Scientist: The target is tRNA(His) guanylyltransferase from Methanomicrobiales: MKDREIFAGLSTTVPFVLRLDGRSFHRFSKDRYKKPYDKVFSDAMVKTARALVTDSGLSPSFAYTFSDEISLYVPAPVFDCRVEKLASVSAAFAASAFTLYAGASEPLAFDARVIPIEEGLFPAYLSWRQAEAWRNHMNGYAQKILQDEGVSPTNAQKQLDGMNAAALHEFAFSRGVNLALTPAWERRGICIYRDVVMRDGYNPIKDEKVSVERTIAVIDEDVPLFKSPEGTAWVLSKIR

The starting design is a 65-residue minibinder: MKYDLTLEELNFLAYRMGIGLYDDNDEVYDILKAYGFDVKTLDELEILHEEFIDQYFEQEKEEEQ

A model of the two together, with the target as the first chain:
């Protein structure tokens, strides 16, 4: 009967990305959180991403999150690089962690995708996701503007579906909302990455201070534009 | 203040820089040049944008006194 497990041998190479997407989070967040952004929701997502970096057993070196999405960069083999294991563990851990941090009383789920990627292409991957974060950001503000004017959510979405990024900017600006002045974490998303720091320690035998190397997870809410030359270099510096 | 710009000018230029940063729209460079800013690269645009954001909010606080 084991030979019917036809996907059990499916594996990826390293490095790879795990992209997690919240399933039906628009229903979960409706009437629960401020629009277009709520720091309480964002903080729960950030805590989930940080826990995926530090506690999931997946050992990502870098995470990027916006809205209900998390991308994890995994530089080394874990779980024998088995796709089924990587997708199921990451999705289950994210759902469990987010439920705890958000205090949810209903079932929540994430999708997970395993995406093989070479190190040199990771900044391009992040640039692609950051562009989506920017579009999501503009749509969120535009939706709120229209709904505050009495437009139904359905009709608001119909009006906005045909607008490109520049048109969404111009629309918001005409209503007195400057999207370019919104907080950096709303415009650009949030990164979590590993860093090695020196911590003070104490040798009680010699009665002296010592320095001890510690790995921490840094939360960065002021990330660069990843498509820029310096933003690309920044991303590479954090994963190497 | 680092730049001799009104709040209205900062607001408008920040808005145009947002379009330039995300929509591959080169008009922002000509607009900035008309205001005396010679910006040539995406990295330079990003730096100036962040400086205009910082000044906008600092200057807004001072004008609310």
């Amino acid at each position: 009967m084991k030979d019917r497990e036809i996907f059990a041998g499916l594996s990826t190479t390293v490095p790879f990305v795990l992209r997690l997407d919240g399933r039906s989070f628009h229903r979960f967040s409706k009437d629960r959180y401020k629009k277009p952004y709520d720091k309480v929701f964002s903080d729960a997502m950030v805590k989930t991403a940080r826990a995926l970096v530090t506690d999931s057993g997946l050992s990502p070196s870098f995470a990027y999150t916006f809205s209900d999405e998390i991308s994890l960069y995994v530089p080394a083999p874990v779980f024998d690089c088995r796709v089924e294991k990587l997708a199921s563990v990451s999705a289950a851990f994210a759902a469990s962690a987010f439920t705890l941090y958000a205090g949810a009383s209903e079932p929540l789920a994430f999708d997970a995708r395993v995406i093989p990627i070479e190190e040199g292409l990771f900044p391009a991957y992040l640039s692609w996701r950051q562009a989506e974060a920017w579009r999501n950001h503009m749509n969120g503000y535009a939706q709120k503007i229209l709904q505050d004017e009495g437009v139904s959510p359905t009709n608001a979405q119909k009006q906005l579906d045909g607008m490109n990024a520049a048109a969404l900017h111009e629309f918001a600006f005409s209503r007195g909302v400057n999207l370019a002045l919104t907080p950096a974490w709303e415009r650009r998303g949030i990164c979590i990455y590993r860093d090695v720091v020196m911590r003070d320690g104490y040798n009680p035998i010699k009665d002296e201070k010592v320095s001890v190397e510690r790995t921490i997870a840094v939360i960065d809410e002021d990330v660069p534009l990843f498509k820029s030359p310096e933003g690309t270099a920044w991303v590479l510096s954090k994963i190497r | 203040m680092k730049y001799d710009l009104t709040l209205e000018e900062l607001n408008f230029l920040a808005y145009r820089m947002g379009i330039g940063l995300y929509d591959d729209n080169d008009e922002v460079y000509d607009i900035l040049k008309a205001y005396g800013f010679d910006v040539k690269t995406l990295d330079e645009l990003e730096i100036l944008h962040e400086e205009f954001i910082d000044q906008y909010f600092e200057q807004e606080k001072e004008e609310e006194q």

Where do they meet?

Colleague: Mainly along the binder's first and third helices. On helix 1, N11 hydrogen-bonds to target N178, Y15 and I19 lie against the target helix around H169, and L21 and Y22 reach target L225. Helix 3 sets its acidic E46 and E50 near target R188, D43 beside target S228, and Y56 and F57 against target L181. All the structures and outcomes we discuss are computed predictions about the interface, not measurements.

Scientist: Let's call the best design so far the reference, and build each mutant on it. What does F57H do?

Colleague: Predicted affinity rises, and this mutant becomes the reference. The phenylalanine on helix 3 rested on target L181. The smaller, more polar histidine only grazes that leucine, while binder I53 now settles against it. Letting I53 cover this hydrophobic spot may be the benefit.

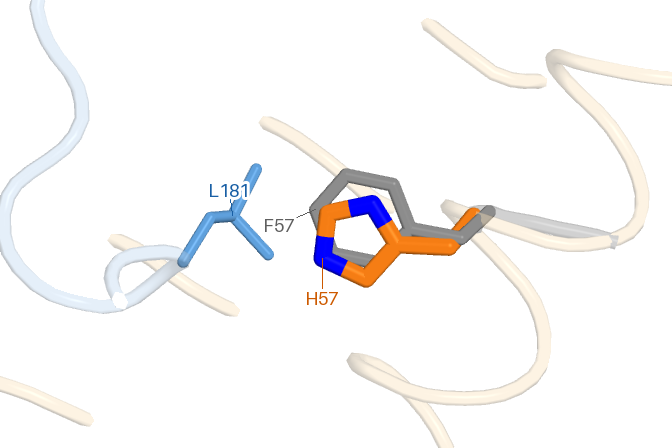
F57H beside target L181, with the old side chain gray, the new one orange and target residues blue. These views use one predicted model apiece and draw its polar contacts as dashes; the description keeps to bonds found in a majority of the models.

Scientist: What about Y22I with E50W?

Colleague: Predicted affinity falls sharply. In the reference, binder Y22 lies against target W134, M138 and A165; isoleucine keeps the first two and trades A165 for H169. Tryptophan at binder position 50 touches target A184 and R188 but gives up the glutamate's salt bridges to R187 and R188. Losing that charge pairing is a plausible cost, though either edit could be responsible.

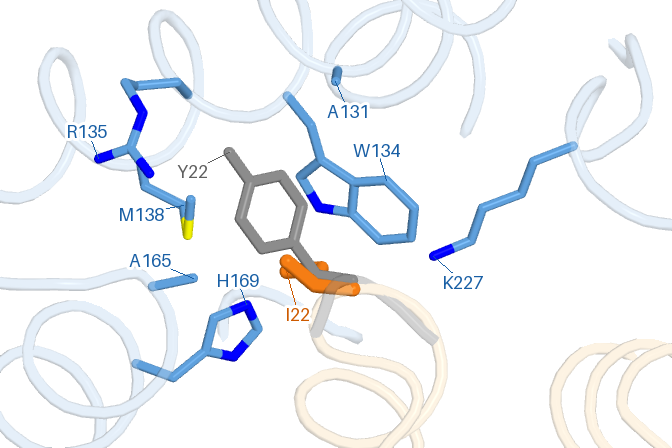
Y22I among target W134, M138, A165 and H169.

Scientist: And F12K together with A14V, both on helix 1?

Colleague: There is a large fall in predicted affinity. Binder F12 only brushed target F173, while A14 sat against target L181. The mutant cannot be placed reliably, so its contacts offer no explanation. Branched valine might crowd a spot where alanine fits, but the added charge could also matter.

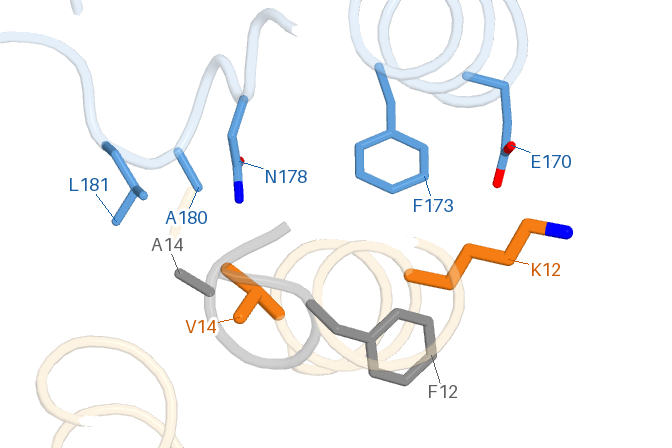
F12K and A14V near target F173, N178 and L181.

Scientist: How does N11Q with A14Y fare?

Colleague: Predicted affinity falls steeply. Binder N11 touched target F173 and hydrogen-bonded to N178, including through the backbone. Glutamine moves the amide one carbon farther out, and tyrosine puts a large ring where alanine met target L181. Either might spoil the fit, but the mutant's position is too uncertain to tell.

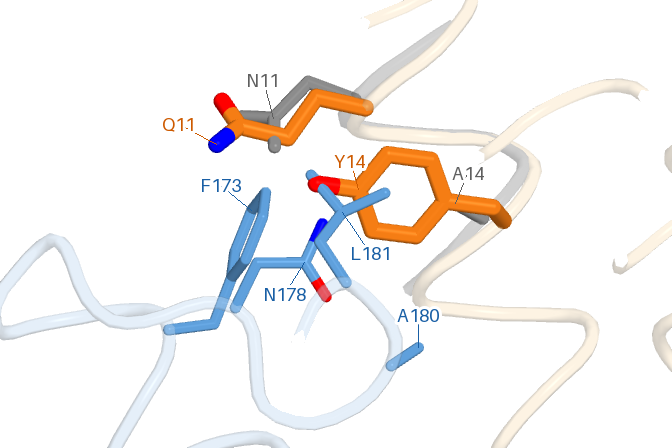
N11Q and A14Y laid onto the reference pose, near target F173, N178 and L181.

Scientist: Farther along that helix, what happens with L21I and Y22E?

Colleague: They bring a large fall in predicted affinity. Binder L21 and Y22 both leaned on target W134 and made backbone hydrogen bonds to K227. No dependable arrangement emerges for the mutant. Glutamate seems a poor partner for the nonpolar surface of target W134 and M138, although its effect can't be separated from the isoleucine's.

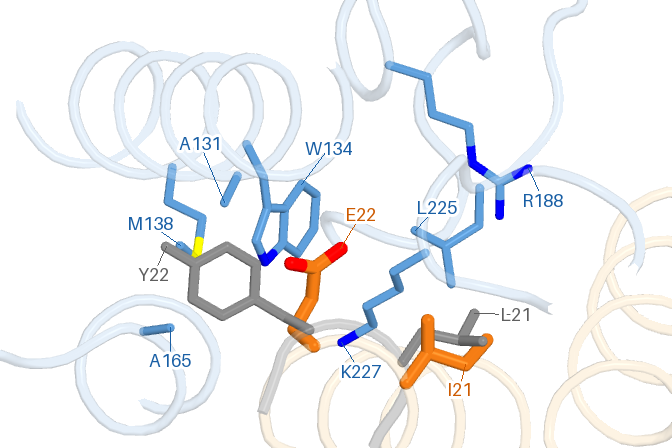
L21I and Y22E with target W134, M138, L225 and K227.

Scientist: Suppose we pair L21F with D43S.

Colleague: Predicted affinity falls far below the reference. Binder F21 meets target L225 instead of W134, and its neighbor Y22 leaves target M138 and A165. On helix 3, serine still hydrogen-bonds to target E230 and removes a like-charge pairing, but loses the aspartate's bond to target S228 and contact with P229. Both regions may contribute.

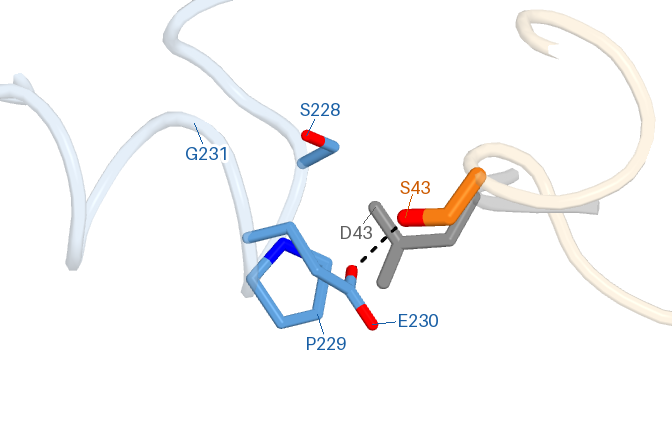
D43S beside target S228, P229 and E230.

Scientist: What does L21Q do alone?

Colleague: Predicted affinity falls. Glutamine keeps the backbone bond to target K227, touches L225 and adds a hydrogen bond to R188, but leaves W134. Binder Y22 also shifts from target M138 and A165 toward R188 and L225, and binder I19 loses target A166. The new polar contacts apparently don't repay the lost nonpolar ones.

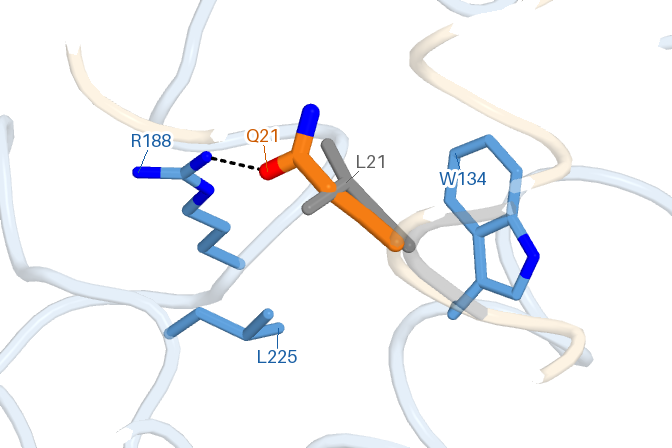
L21Q among target W134, R188 and L225.

Scientist: And L21R?

Colleague: Here predicted affinity falls a long way. With no trustworthy placement of the mutant, I can only infer why. Arginine replaces the leucine against target W134 with a long, positively charged side chain, near target R187 and R188, which could repel it.

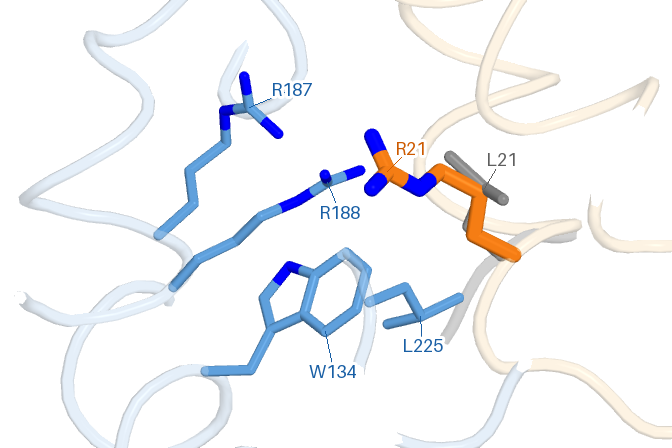
L21R laid onto the reference pose, with target W134, R187, R188 and L225.

Scientist: On helix 3, what comes of E46Y with H49F?

Colleague: A fall in predicted affinity. Tyrosine still touches target R188 and L225, but the glutamate's salt bridge to R188 becomes a hydrogen bond, and its bond to the L225 backbone disappears. Phenylalanine lies against target A180 and R187, without the histidine's bond to the A180 backbone. Both edits give up polar interactions, so this mutant alone can't apportion the cost.

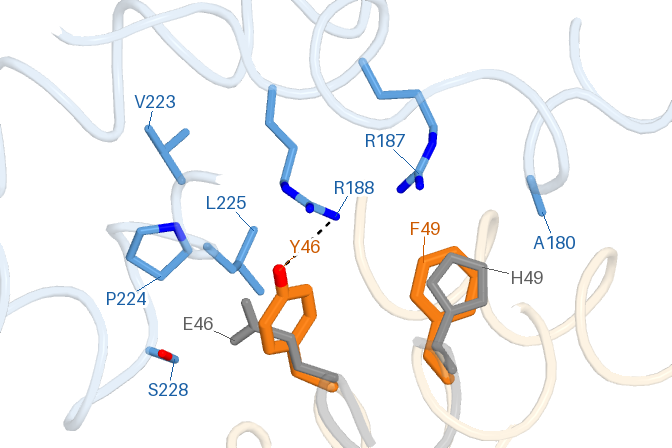
E46Y and H49F near target A180, R187, R188 and L225.

Scientist: How about G18A and D24G?

Colleague: Predicted affinity falls heavily. In the binder's loop, glycine removes the salt bridge from D24 to target K227. On helix 1, G18 barely reached target W134, H169 and A180, whereas alanine rests on A180. Its methyl group may displace the helix, since binder I19, L21 and Y22 all lose some packing, but the loop edit could also explain the result.

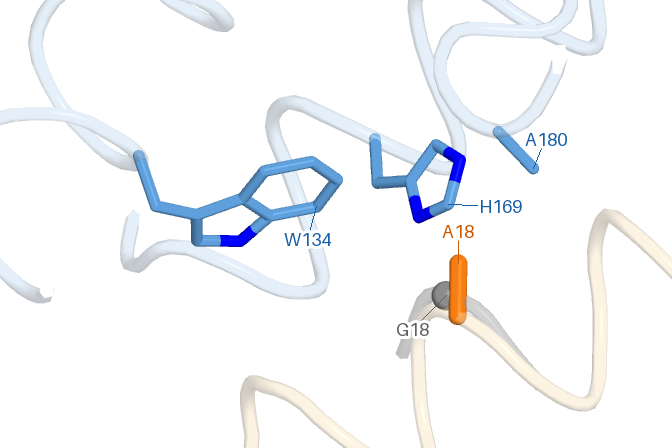
G18A with target W134, H169 and A180.

Scientist: What is the effect of D43L plus E50D?

Colleague: A sharp fall in predicted affinity. Leucine touches target E230 but cannot make the aspartate's hydrogen bonds to S228 and the E230 backbone. The shorter acid at binder position 50 pairs with target R188 and no longer with R187. Lost hydrogen bonding, reduced reach or both could be at work.

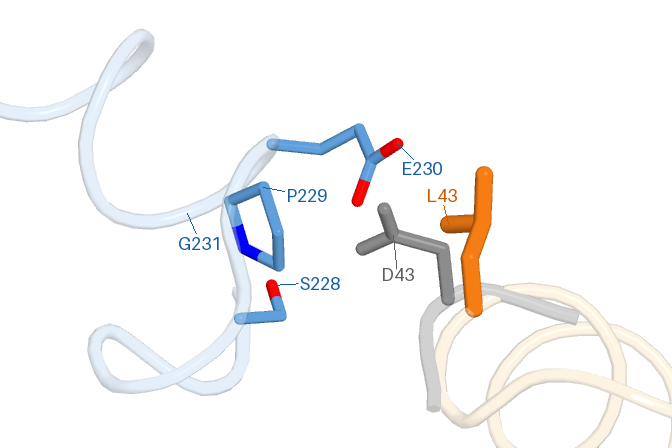
D43L next to target S228, P229 and E230.

Scientist: And D30S with H49F?

Colleague: Predicted affinity rises, so both edits join F57H in the reference. Position 30, on binder helix 2, has no lasting target contact before or after. Phenylalanine again gives up the bond to target A180's backbone and lies against A180 and R187, whose nonpolar portions may suit the ring. Neither edit is isolated, but the result suggests E46Y was the liability in the earlier pairing.

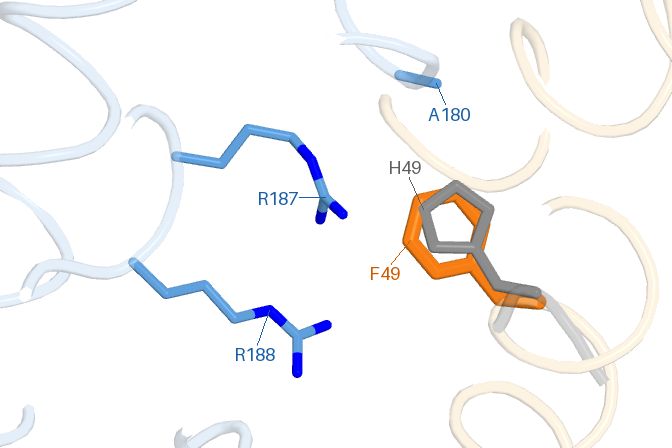
H49F beside target A180, R187 and R188.

Scientist: From that reference, what do Y15F and D24I do?

Colleague: Predicted affinity falls greatly. Phenylalanine keeps the tyrosine's contacts with target H169, E170 and F173, while isoleucine loses the salt bridge to target K227. Binder Y22 also leaves target A131, M138 and A165, though binder R16 gains a salt bridge to target E170. I suspect the loss of D24, without being able to exclude the missing hydroxyl.

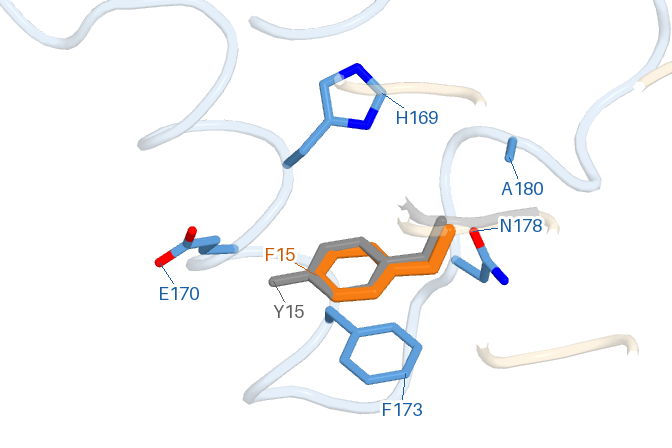
Y15F with target H169, E170 and F173.

Scientist: What about A14T with I47A?

Colleague: Predicted affinity rises, and the reference takes on both edits. Binder A14 had only glancing contacts by this point. Threonine hydrogen-bonds to target N178 and rests on L181, a mixed surface that suits its hydroxyl and methyl groups. Binder N11 and I53 also regain target F173 and L181, respectively. Position 47 on helix 3 makes no stable target contact either way, so threonine is the likelier contributor, though it isn't tested alone.

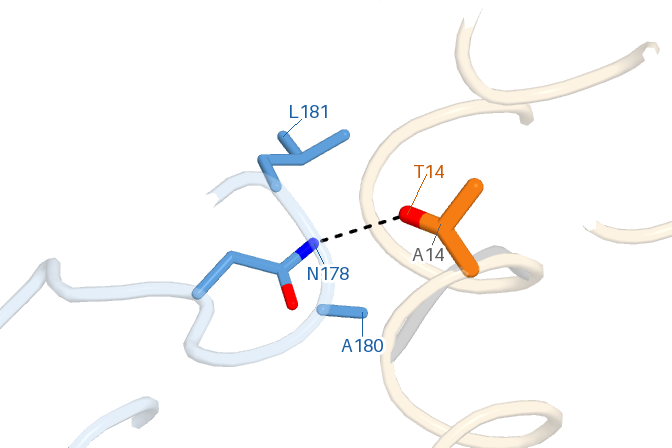
A14T beside target N178, A180 and L181.

Scientist: Next door, how does Y15V turn out?

Colleague: Predicted affinity falls by a wide margin. The tyrosine spanned target H169, E170 and F173; valine keeps F173 and picks up N178 but loses the other two. Binder Y22 also lets go of target A131. A new salt bridge from binder R16 to target E170 seems unable to replace the ring's broad coverage.

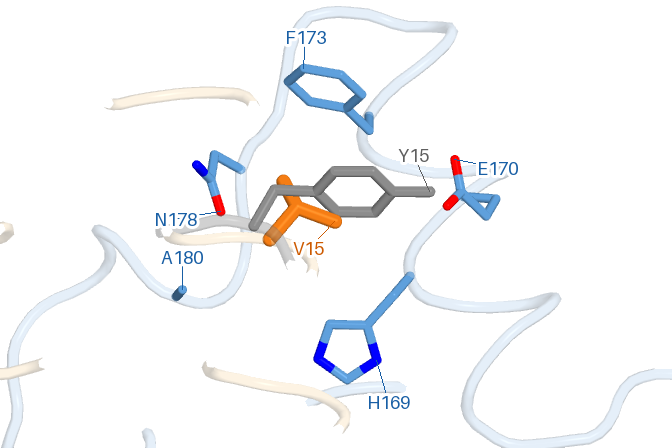
Y15V near target H169, E170, F173 and N178.

Scientist: What if L21I is combined with D43S?

Colleague: Then predicted affinity falls. Binder L21 touches both target W134 and L225 in this reference, and the differently branched isoleucine loses W134. Binder Y22 moves from target A131 and M138 toward R187 and R188. Serine hydrogen-bonds to target E230 but again misses S228, so either edit could carry the cost.

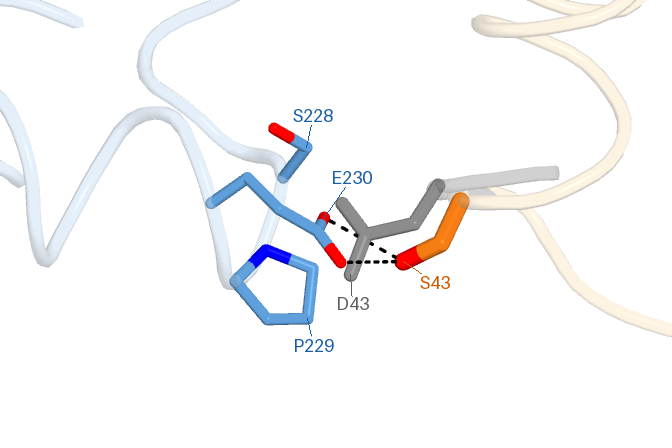
D43S with target S228, P229 and E230.

Scientist: And I19V with F49M?

Colleague: Predicted affinity falls steeply. On helix 1, the shorter valine holds target H169 but loses A166, while methionine on helix 3 keeps the phenylalanine's contact with target A180. Binder Y22 once more leaves target A131 and M138. That suggests disturbed packing along helix 1, although exchanging a rigid ring for a flexible chain may matter too.

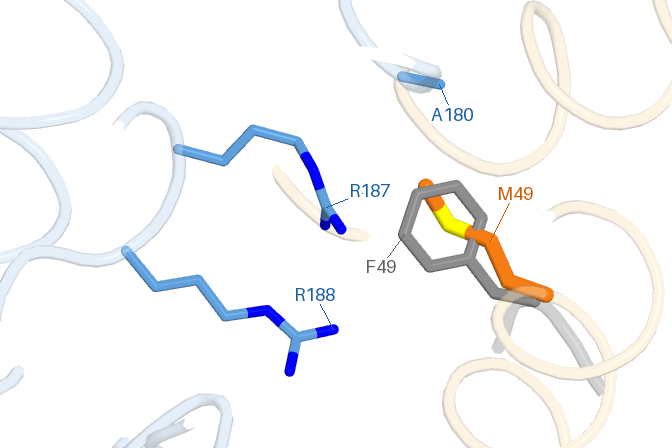
F49M near target A180, R187 and R188.

Scientist: What do L21F and A34D give?

Colleague: A fall in predicted affinity. Position 34 on helix 2 has no persistent target contact with either residue. Phenylalanine retains target L225 and the backbone bond to K227 but loses W134, and binder Y22 loses target M138, A165 and its bond to A131. The ring may fit less well than leucine, though an indirect effect of A34D remains possible.

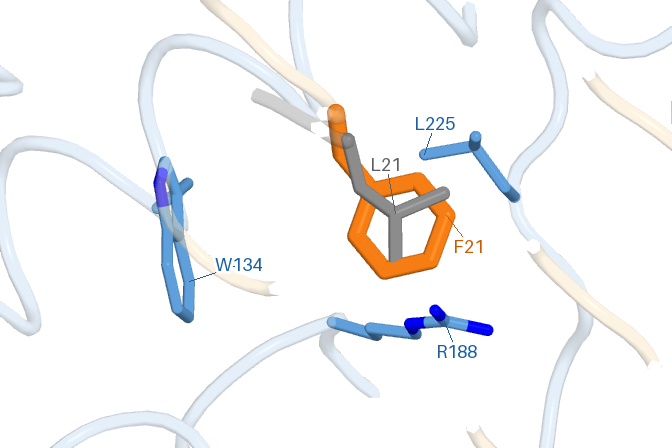
L21F among target W134, R188 and L225.

Scientist: Which design comes out best overall?

Colleague: The one carrying A14T, D30S, I47A, H49F and F57H. Its predicted affinity is far above the starting design's, and its interface is modelled with confidence. Its sequence is: MKYDLTLEELNFLTYRMGIGLYDDNDEVYSILKAYGFDVKTLDELEALFEEFIDQYHEQEKEEEQ

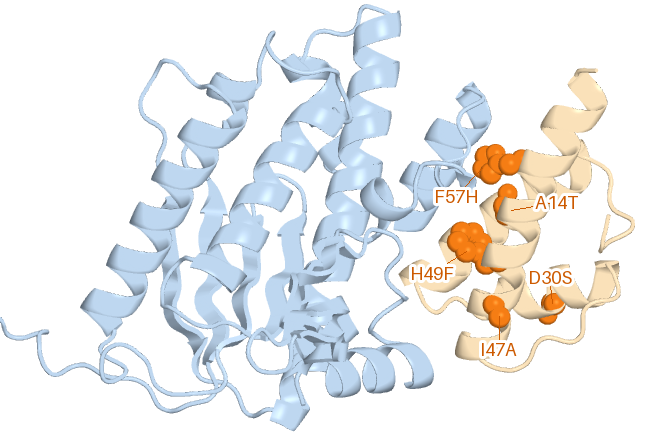
The whole final complex, with the target pale blue, the binder pale orange and side chains that differ from the start as orange spheres.

Scientist: So what does this target want from a binder?

Colleague: On helix 1, the predictions favor compact polar residues, N11 and T14, bonding to target N178, followed by closely fitted hydrophobic ones. That means an aromatic ring at 15 across target H169, E170 and F173, isoleucine at 19 reaching target A166, and leucine at 21 against target W134 and L225. Binder Y22 is favored against target A131, W134, M138 and A165; many poorer mutants shift it without editing it.

Elsewhere they favor acids: D24 for target K227, D43 for target S228 and the E230 backbone, and E46 and E50 for target R188. Hydrophobic side chains complete the interface, with L42 on target L225, F49 on target A180, and I53 and Y56 on target L181.

The clearest things to avoid, from single edits, are a polar or positive side chain at 21 and shrinking the ring at 15 to valine. With less certainty, since those edits come in pairs, the predictions also disfavor a bulky ring at 14, enlarging G18, reshaping I19, L21 or Y22, and removing the acids that face the target.